Antibody mutations against the Doc toxin

The target is the Death on curing protein (Doc toxin) from Gammaproteobacteria: MKLTYTLEAVNDLIRLREFIEDKNPQAAQRIAKELIRGIKQLKSFPLMGVEVEEAPAPEMIRDLIIGGYIARYLVHSNEVYILRIWQHKEQRL

The starting antibody Fv, with its heavy and light chains each numbered sequentially, is: VH: EVQLVQSGAEVKKPGESLKISCKGSGYSSTNLLIGWVRQMPGKGLEWMGIILVAENEARYSPSFQGQVTISADKSITTAYLQWSSLKASDTAMYYCARVNSLATYDYWGQGTLVTVSS VL: DIVMTQTPLSSPVTLGQPASISCRSSQSLEDDDGFTILSWLQQRPGQPPRLLIYDVSKRFSGVPDRFSGSGAGTDFTLKISRVEAEDVGVYYCMQSTFSPPTFGGGTKVEIK

Structure prediction before any mutation:
């Protein structure tokens, strides 16, 4: 299974790393590594992410949650495209 | 938190078939990914294979390929391990474990003891 | 398959004293992207395995800080700084960097 990051996904990673790095450079590096490692599992299990109900082809567009982050990706034929990456907002009460 | 509950202990004779289960419950942010692990009496742990439950997509250790069948029923969030013809050497404890999005085996079932004897 | 070799096979320890368990792999556990996926599991008598340490050195939720992991490449170590009675059991290293995942043979920790 071929795994490709879109330009938008690469830019998302850069922005996430820069946001964290101002406060804690080691955490920024660690979080980036964890995201890349979690996304790499999609090469073996492309359907591990949950379908995005709102998407035009929900069985093809999925979200993988990695720690506090979401990677949205497209599965098509023998390829996985990482579309966007953002921080998962959870209520902490 | 994910919980894995396995089916009860089994006592079988050689040549009989058997299907044991591992049911997942609790919160999960991903489709359930379950690994099967064998522990022969007094021995260590052996990886048997892995399945993505929602898609019934299994992969096997080379040592267990063709020896067992790993399957799933997504409607009840359950993985299965199955033998068509048991051997005495299949006597072991069988564990299932959840594999998280970082490839870590983080939650383990209680185990199913399978005893195969004449 | 990657062979994982644990030493010692048995580690009798006086309560309150440290224990150290070694795990050596037949090849580097670092993949092309620089990731090492090595875990330590605890199996108490009559119980299933329980995750203690993941990613070489990170403690899993609920694991006491007397457990620590370290290592790189082919050599990894689990340390228990002060052994307690509840720590009796068999400890396994597990690599899942490469397929198939493989386990060490186990180290039995017991109170002498």
């Amino acid at each position: 299974m071929k795994l490709t990051y879109t330009l938008e996904a690469v830019n998302d990673l850069i922005r996430l790393r820069e946001f964290i790095e101002d406060k804690n450079p080691q955490a920024a590096q660690r979080i980036a590594k964890e995201l890349i490692r979690g996304i790499k599992q999609l090469k073996s299990f492309p359907l591990m992410g949950v379908e995005v109900e709102e998407a035009p082809a929900p069985e093809m567009i999925r979200d993988l949650i990695i720690g506090g982050y979401i990677a949205r990706y497209l599965v098509h034929s023998n390829e996985v495209y990482i579309l966007r990456i953002w921080q998962h907002k959870e209520q902490r009460l | 938190e994910v919980q894995l509950v396995q089916s009860g202990a089994e006592v079988k004779k050689p040549g009989e078939s058997l299907k044991i289960s591992c049911k997942g419950s609790g919160y999960s942010s991903t489709n359930l990914l379950i690994g099967w692990v064998r522990q022969m009496p007094g021995k260590g742990l052996e990886w048997m294979g892995i399945i993505l439950v929602a898609e019934n997509e299994a992969r096997y250790s080379p040592s267990f390929q063709g020896q067992v069948t790993i399957s799933a029923d997504k409607s009840i969030t359950t993985a299965y391990l199955q033998w068509s013809s048991l051997k005495a050497s299949d006597t072991a404890m069988y564990y299932c474990a959840r594999v998280n999005s970082l490839a870590t085996y983080d939650y383990w079932g209680q185990g199913t003891l399978v005893t195969v004897s004449s | 398959d990657i062979v994982m070799t644990q030493t010692p096979l048995s580690s009798p320890v006086t309560l309150g004293q440290p224990a150290s368990i070694s795990c050596r792999s037949s090849q580097s556990l670092e993949d092309d992207d620089g990731f090492t996926i090595l875990s330590w599991l605890q199996q108490r008598p009559g119980q299933p395995p329980r995750l203690l340490i993941y990613d070489v050195s990170k403690r899993f939720s609920g694991v006491p800080d007397r457990f620590s992991g370290s290592g790189a490449g082919t050599d990894f170590t689990l340390k228990i700084s002060r052994v307690e009675a509840e720590d009796v059991g068999v400890y396994y290293c597990m690599q899942s960097t490469f397929s198939p995942p493989t386990f060490g043979g186990g180290t039995k920790v017991e109170i002498k």

All structures here, and all verdicts on whether a mutation strengthens, weakens or preserves binding, are computed rather than measured.

Heavy Ser29, in CDR-H1, rests against target Ile65. If we introduce heavy S29W, should we expect the binder to improve?

Prediction: No, expect no meaningful change. The tryptophan finds no lasting partner, and heavy Asn31 loses its hydrogen bonds to the target backbone. These contacts seem dispensable. The starting design remains the parent, the best design so far, on which each mutant is built.

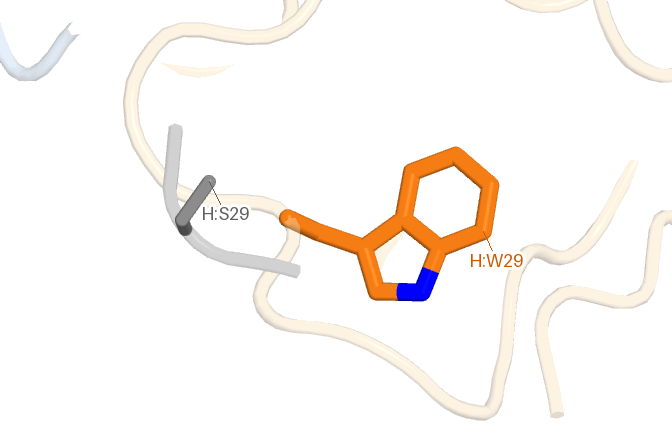
Heavy S29W, with the old binder laid onto the new pose, shows the old side chain in gray and the new in orange, while target residues, blue in other close-ups, are too distant to be drawn. In every panel, a dashed line is a polar contact in that particular model; the description keeps to bonds found in a majority of the models.

Light Asp31, in CDR-L1, forms a salt bridge with target Lys40. Which direction does affinity move with light D31G?

Prediction: Nowhere; it stays put, and we keep the parent. Glycine gives up the bridge, while heavy Asn31 shifts its hydrogen bonding to the backbone of target Ile65, and heavy Leu52 and Glu57 meet target Phe45. Light Asp33 still pairs with Lys40, which may cushion the loss.

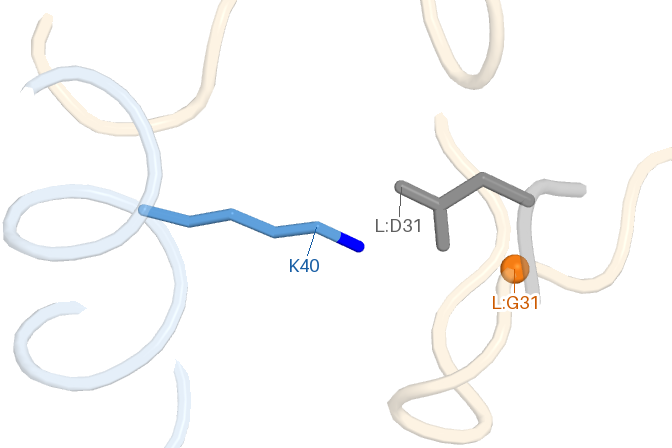
Light D31G is shown with target Lys40.

Heavy Arg59, in CDR-H2, lies against target Ser44 and Phe45 and hydrogen-bonds to the Ser44 backbone. True or false: heavy R59K strengthens binding.

Prediction: False; binding is essentially unchanged, so arginine stays. Lysine touches the same residues without the hydrogen bond, suggesting that this bond adds little.

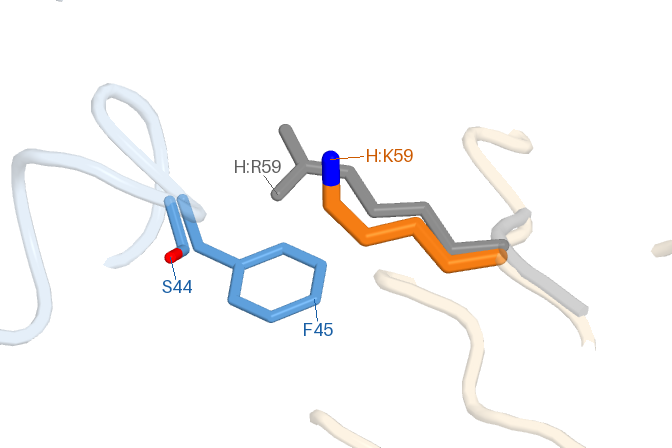
Heavy R59K is shown with target Ser44 and Phe45.

Back at heavy Ser29, which touches Ile65 on a target strand, should we expect an improvement from heavy S29F?

Prediction: No, expect much the same binding, and the parent stands. Phenylalanine keeps the Ile65 contact. Elsewhere, light Asp32 reaches target Lys40 and heavy Ala103 slips off target Gln41. Since neither aromatic residue helps, position 29 appears to offer little reward for bulk.

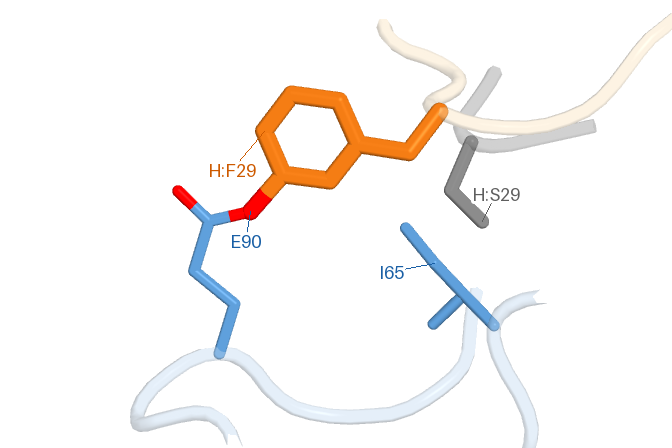
Heavy S29F is shown with target Ile65 and Glu90.

Heavy Asn100, in CDR-H3, hydrogen-bonds through its backbone to target Gln41. Which way does affinity go with heavy N100D?

Prediction: It holds about level, and we retain asparagine. Aspartate makes the same bond, although heavy Ala103 loses its contact with Gln41. A bond made by the main chain can survive a change of side chain, which probably explains the tolerance.

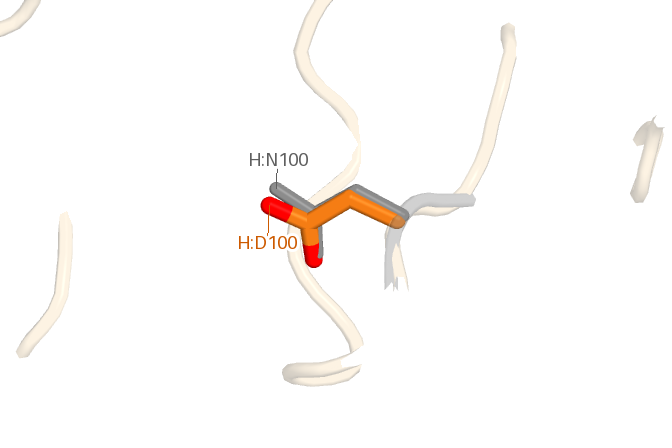
Heavy N100D is shown with no target residue near enough to be drawn.

Heavy Ile50, in CDR-H2, sits against the ring of target Phe45. True or false: heavy I50W tightens binding.

Prediction: False; binding hardly changes, and the parent stays. Tryptophan also touches Phe45, but heavy Leu33 loses contact with target Met48, and heavy Leu102 with target Glu34. Whatever the larger ring offers may be offset by those losses.

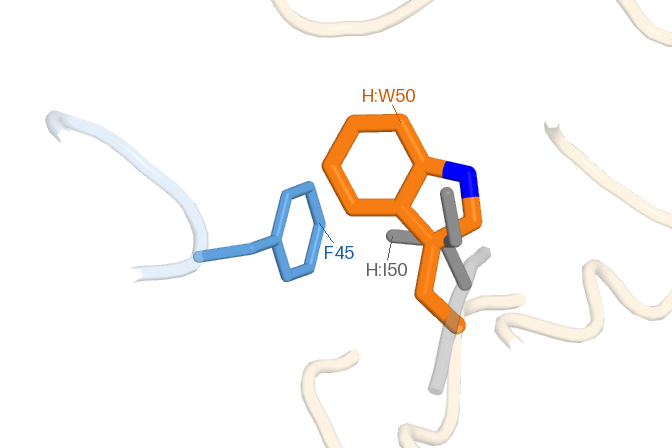
Heavy I50W is shown with target Phe45.

Light Asp33, in CDR-L1, makes a salt bridge with Lys40 on a target helix. If we introduce light D33N, should the binder improve?

Prediction: No, expect a steep decline, so we keep aspartate. The mutant cannot be placed reliably on the target, leaving no new contacts to interpret. Asparagine has nearly the same shape but no charge, so the charge is probably what matters. Compare light Asp31, which pairs with the same lysine yet proves replaceable: similar-looking salt bridges need not have equal value.

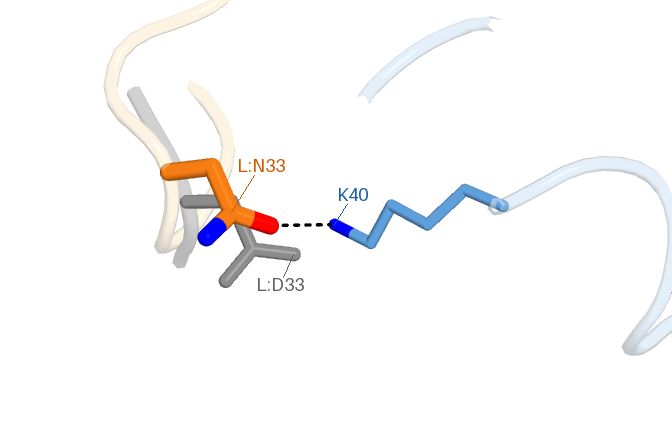
Light D33N is shown with target Lys40.

Light Phe35, also in CDR-L1, lies across target Lys33, Ile36 and Arg37. In which direction does light F35D move affinity?

Prediction: Upward, and this mutant becomes the parent. Aspartate forms salt bridges with target Arg37 and Lys40. Heavy Ser101 gains hydrogen bonds to target Glu34 and the Gly38 backbone, heavy Leu52 moves from target Leu47 to Phe45, and heavy Asn31 lets go of the backbone of target Leu47 and Gly49. An acid plausibly suits this basic helix face, though the wider adjustment may share in the gain.

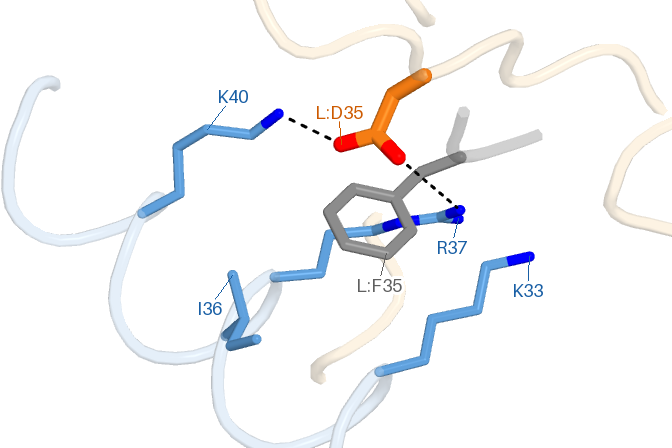
Light F35D is shown with target Lys33, Ile36, Arg37 and Lys40.

Nearby in CDR-L1, light Ile37 leans on target Arg37. True or false: light I37R strengthens binding.

Prediction: False; binding gets much weaker, and isoleucine stays. The new arginine sits close to target Arg37 and Lys40, so repulsion between positive charges is a likely cause. CDR-H3 also loses its hydrogen bonds to target Glu34, Arg37 and Gly38.

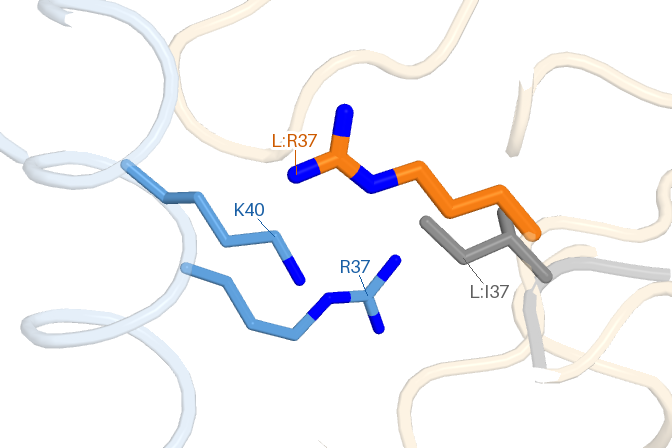
Light I37R is shown with target Arg37 and Lys40.

Heavy Leu33, in CDR-H1, nestles against Phe45 and Met48 in a target loop. Should we expect heavy L33T to improve the binder?

Prediction: No, expect a large drop, and the parent is kept. No trustworthy model of the complex emerges for this mutant. Threonine is shorter, more polar and branched closer to the backbone, so it probably cannot cover this hydrophobic patch as leucine does.

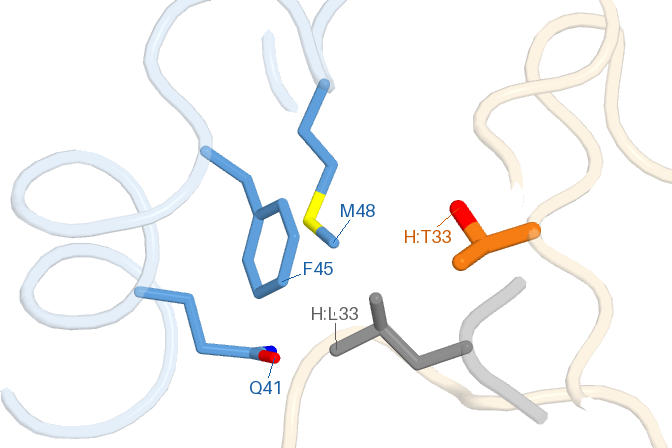
Heavy L33T is shown with target Gln41, Phe45 and Met48.

In the current parent, heavy Ala103 of CDR-H3 only grazes target Arg37 and Gln41. Where does affinity go with heavy A103D?

Prediction: It rises, and the mutation joins light F35D in the parent. Aspartate settles against Gln41 and hydrogen-bonds to it, while light Asp35 loses its bridge to Arg37. Turning a marginal contact into a defined polar one likely helps, as may the extra negative charge near a basic helix.

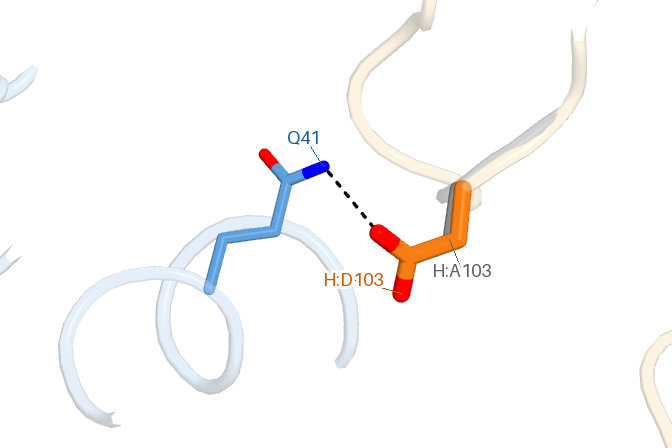
Heavy A103D is shown with target Gln41.

Heavy Glu55, in CDR-H2, touches target Leu47 and forms a salt bridge with target Arg62. True or false: heavy E55R strengthens binding.

Prediction: True, binding improves, and we carry this mutation forward too. Arginine keeps the Leu47 contact but replaces the salt bridge with a positive charge near Arg62. That would ordinarily be unfavorable, and the contacts do not explain the gain.

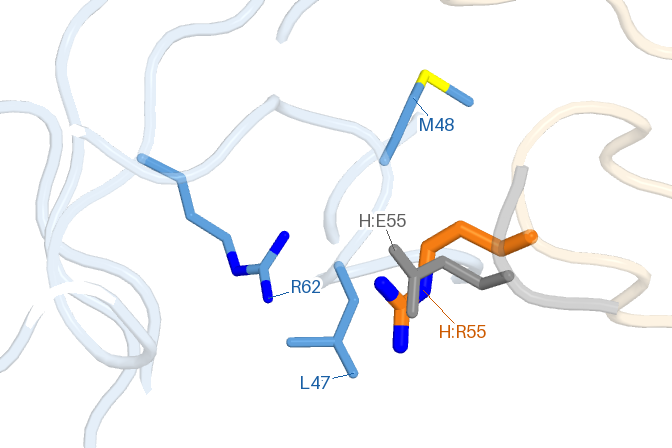
Heavy E55R is shown with target Leu47, Met48 and Arg62.

Light Asp35 now pairs only with target Lys40. If we introduce light D35Y, should we expect a better binder?

Prediction: No, expect little difference, so aspartate stays. Tyrosine covers target Lys33, Ile36 and Arg37, like the original phenylalanine. Heavy Asp103 and light Asp31 take over from light Asp55 in pairing with Arg37, and light Asp32 reaches Lys40, while CDR-H3 loses hydrogen bonds to target Glu34 and Arg37. Neighboring acids, including one absent from the starting design, may be why a ring can match aspartate in this parent.

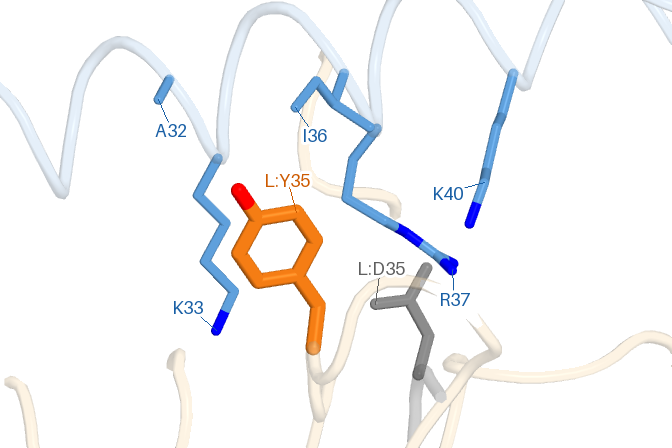
Light D35Y is shown with target Ala32, Lys33, Ile36, Arg37 and Lys40.

Heavy Leu102, in CDR-H3, lies along target Lys33, Glu34 and Arg37, and its backbone hydrogen-bonds to Arg37. Which direction does affinity take with heavy L102R?

Prediction: Downward, so we keep leucine. Arginine retains the Glu34 and Arg37 contacts and adds a salt bridge to Glu34, but no longer touches Lys33. Heavy Ser101 loses its bond to Glu34, and light Asp55 its bridge to Lys33. The new pairing seems to displace existing ones while bringing positive charge to an already basic surface.

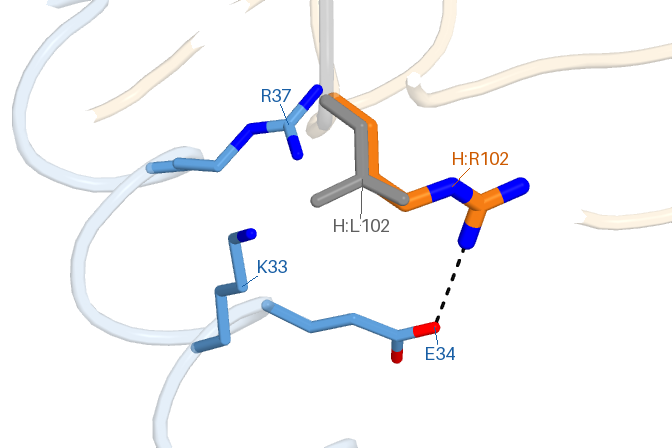
Heavy L102R is shown with target Lys33, Glu34 and Arg37.

Return to light Asp35 and its salt bridge with target Lys40. True or false: light D35I increases affinity.

Prediction: False; affinity is about the same, and the parent is unchanged. Isoleucine contacts target Lys33, Ile36 and Arg37, and the surrounding acids rearrange just as they do with tyrosine. In this parent, the position appears to accept either a charge pair or nonpolar contact, with no need for a ring.

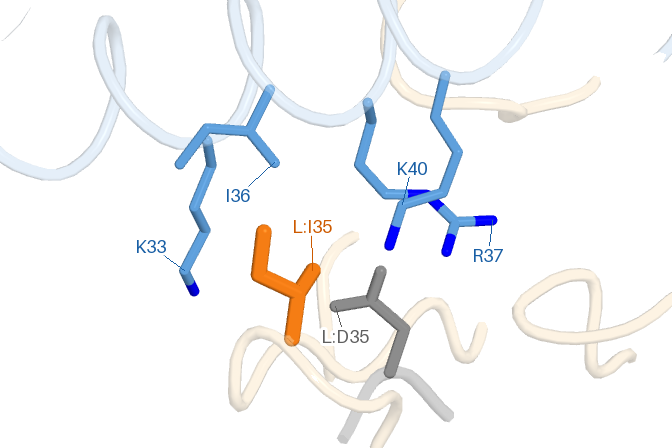
Light D35I is shown with target Lys33, Ile36, Arg37 and Lys40.

Heavy Leu52, in CDR-H2, presses against target Phe45 and Met48. Should the binder improve with heavy L52V?

Prediction: No, expect a decline, and leucine stays. Valine reaches Phe45 but not Met48, and heavy Leu33 and Glu57 both lose touch with Phe45. Being hydrophobic is apparently not enough here, as the side chain also needs the length to span the patch.

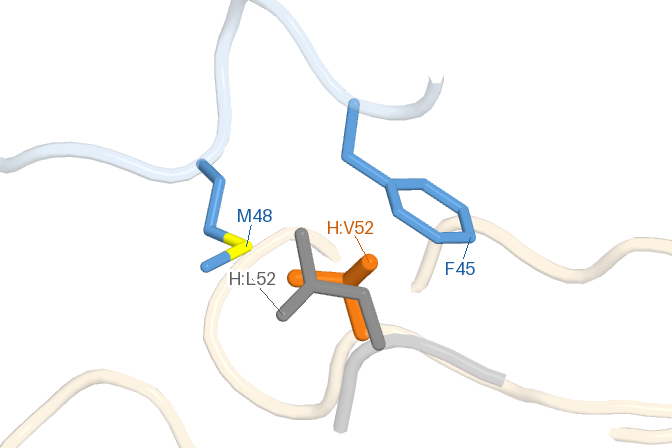
Heavy L52V is shown with target Phe45 and Met48.

The best design overall carries light F35D, heavy A103D and heavy E55R. Its interface is modelled with confidence, and it is predicted to bind far better than the start.

Its sequence is: VH: EVQLVQSGAEVKKPGESLKISCKGSGYSSTNLLIGWVRQMPGKGLEWMGIILVARNEARYSPSFQGQVTISADKSITTAYLQWSSLKASDTAMYYCARVNSLDTYDYWGQGTLVTVSS VL: DIVMTQTPLSSPVTLGQPASISCRSSQSLEDDDGDTILSWLQQRPGQPPRLLIYDVSKRFSGVPDRFSGSGAGTDFTLKISRVEAEDVGVYYCMQSTFSPPTFGGGTKVEIK

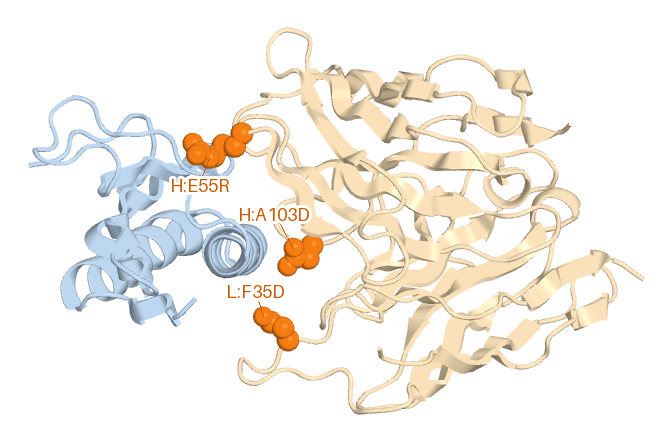
The whole final complex is shown with the target in pale blue, the binder in pale orange and the side chains that differ from the start as orange spheres.

What, then, does this target want from a binder? Along the target helix bearing Lys33, Arg37 and Lys40, the predictions favor an acidic surface. Light Asp33 has the clearest role, with light Asp31, Asp35 and Asp55 also forming salt bridges and heavy Asp103 hydrogen-bonding to target Gln41. Aspartate at light 35 improves on the starting phenylalanine, though tyrosine and isoleucine do about as well once the heavy mutations are present. Light Ile37 and heavy Leu102 supply nonpolar contact with the same helix, and arginine is disfavored at both, especially light 37.

At target Phe45 and Met48, the predictions favor hydrophobic side chains with the reach of leucine at heavy 33 and 52. Beside that patch they prefer arginine to glutamate at heavy 55, for reasons that remain unclear. Extra aromatic bulk at heavy 29 or 50 brings no expected benefit, nor do the conservative swaps at heavy 59 and 100. The changes to avoid are neutralizing light Asp33, shortening the leucines on the hydrophobic patch and placing positive charge against the basic helix.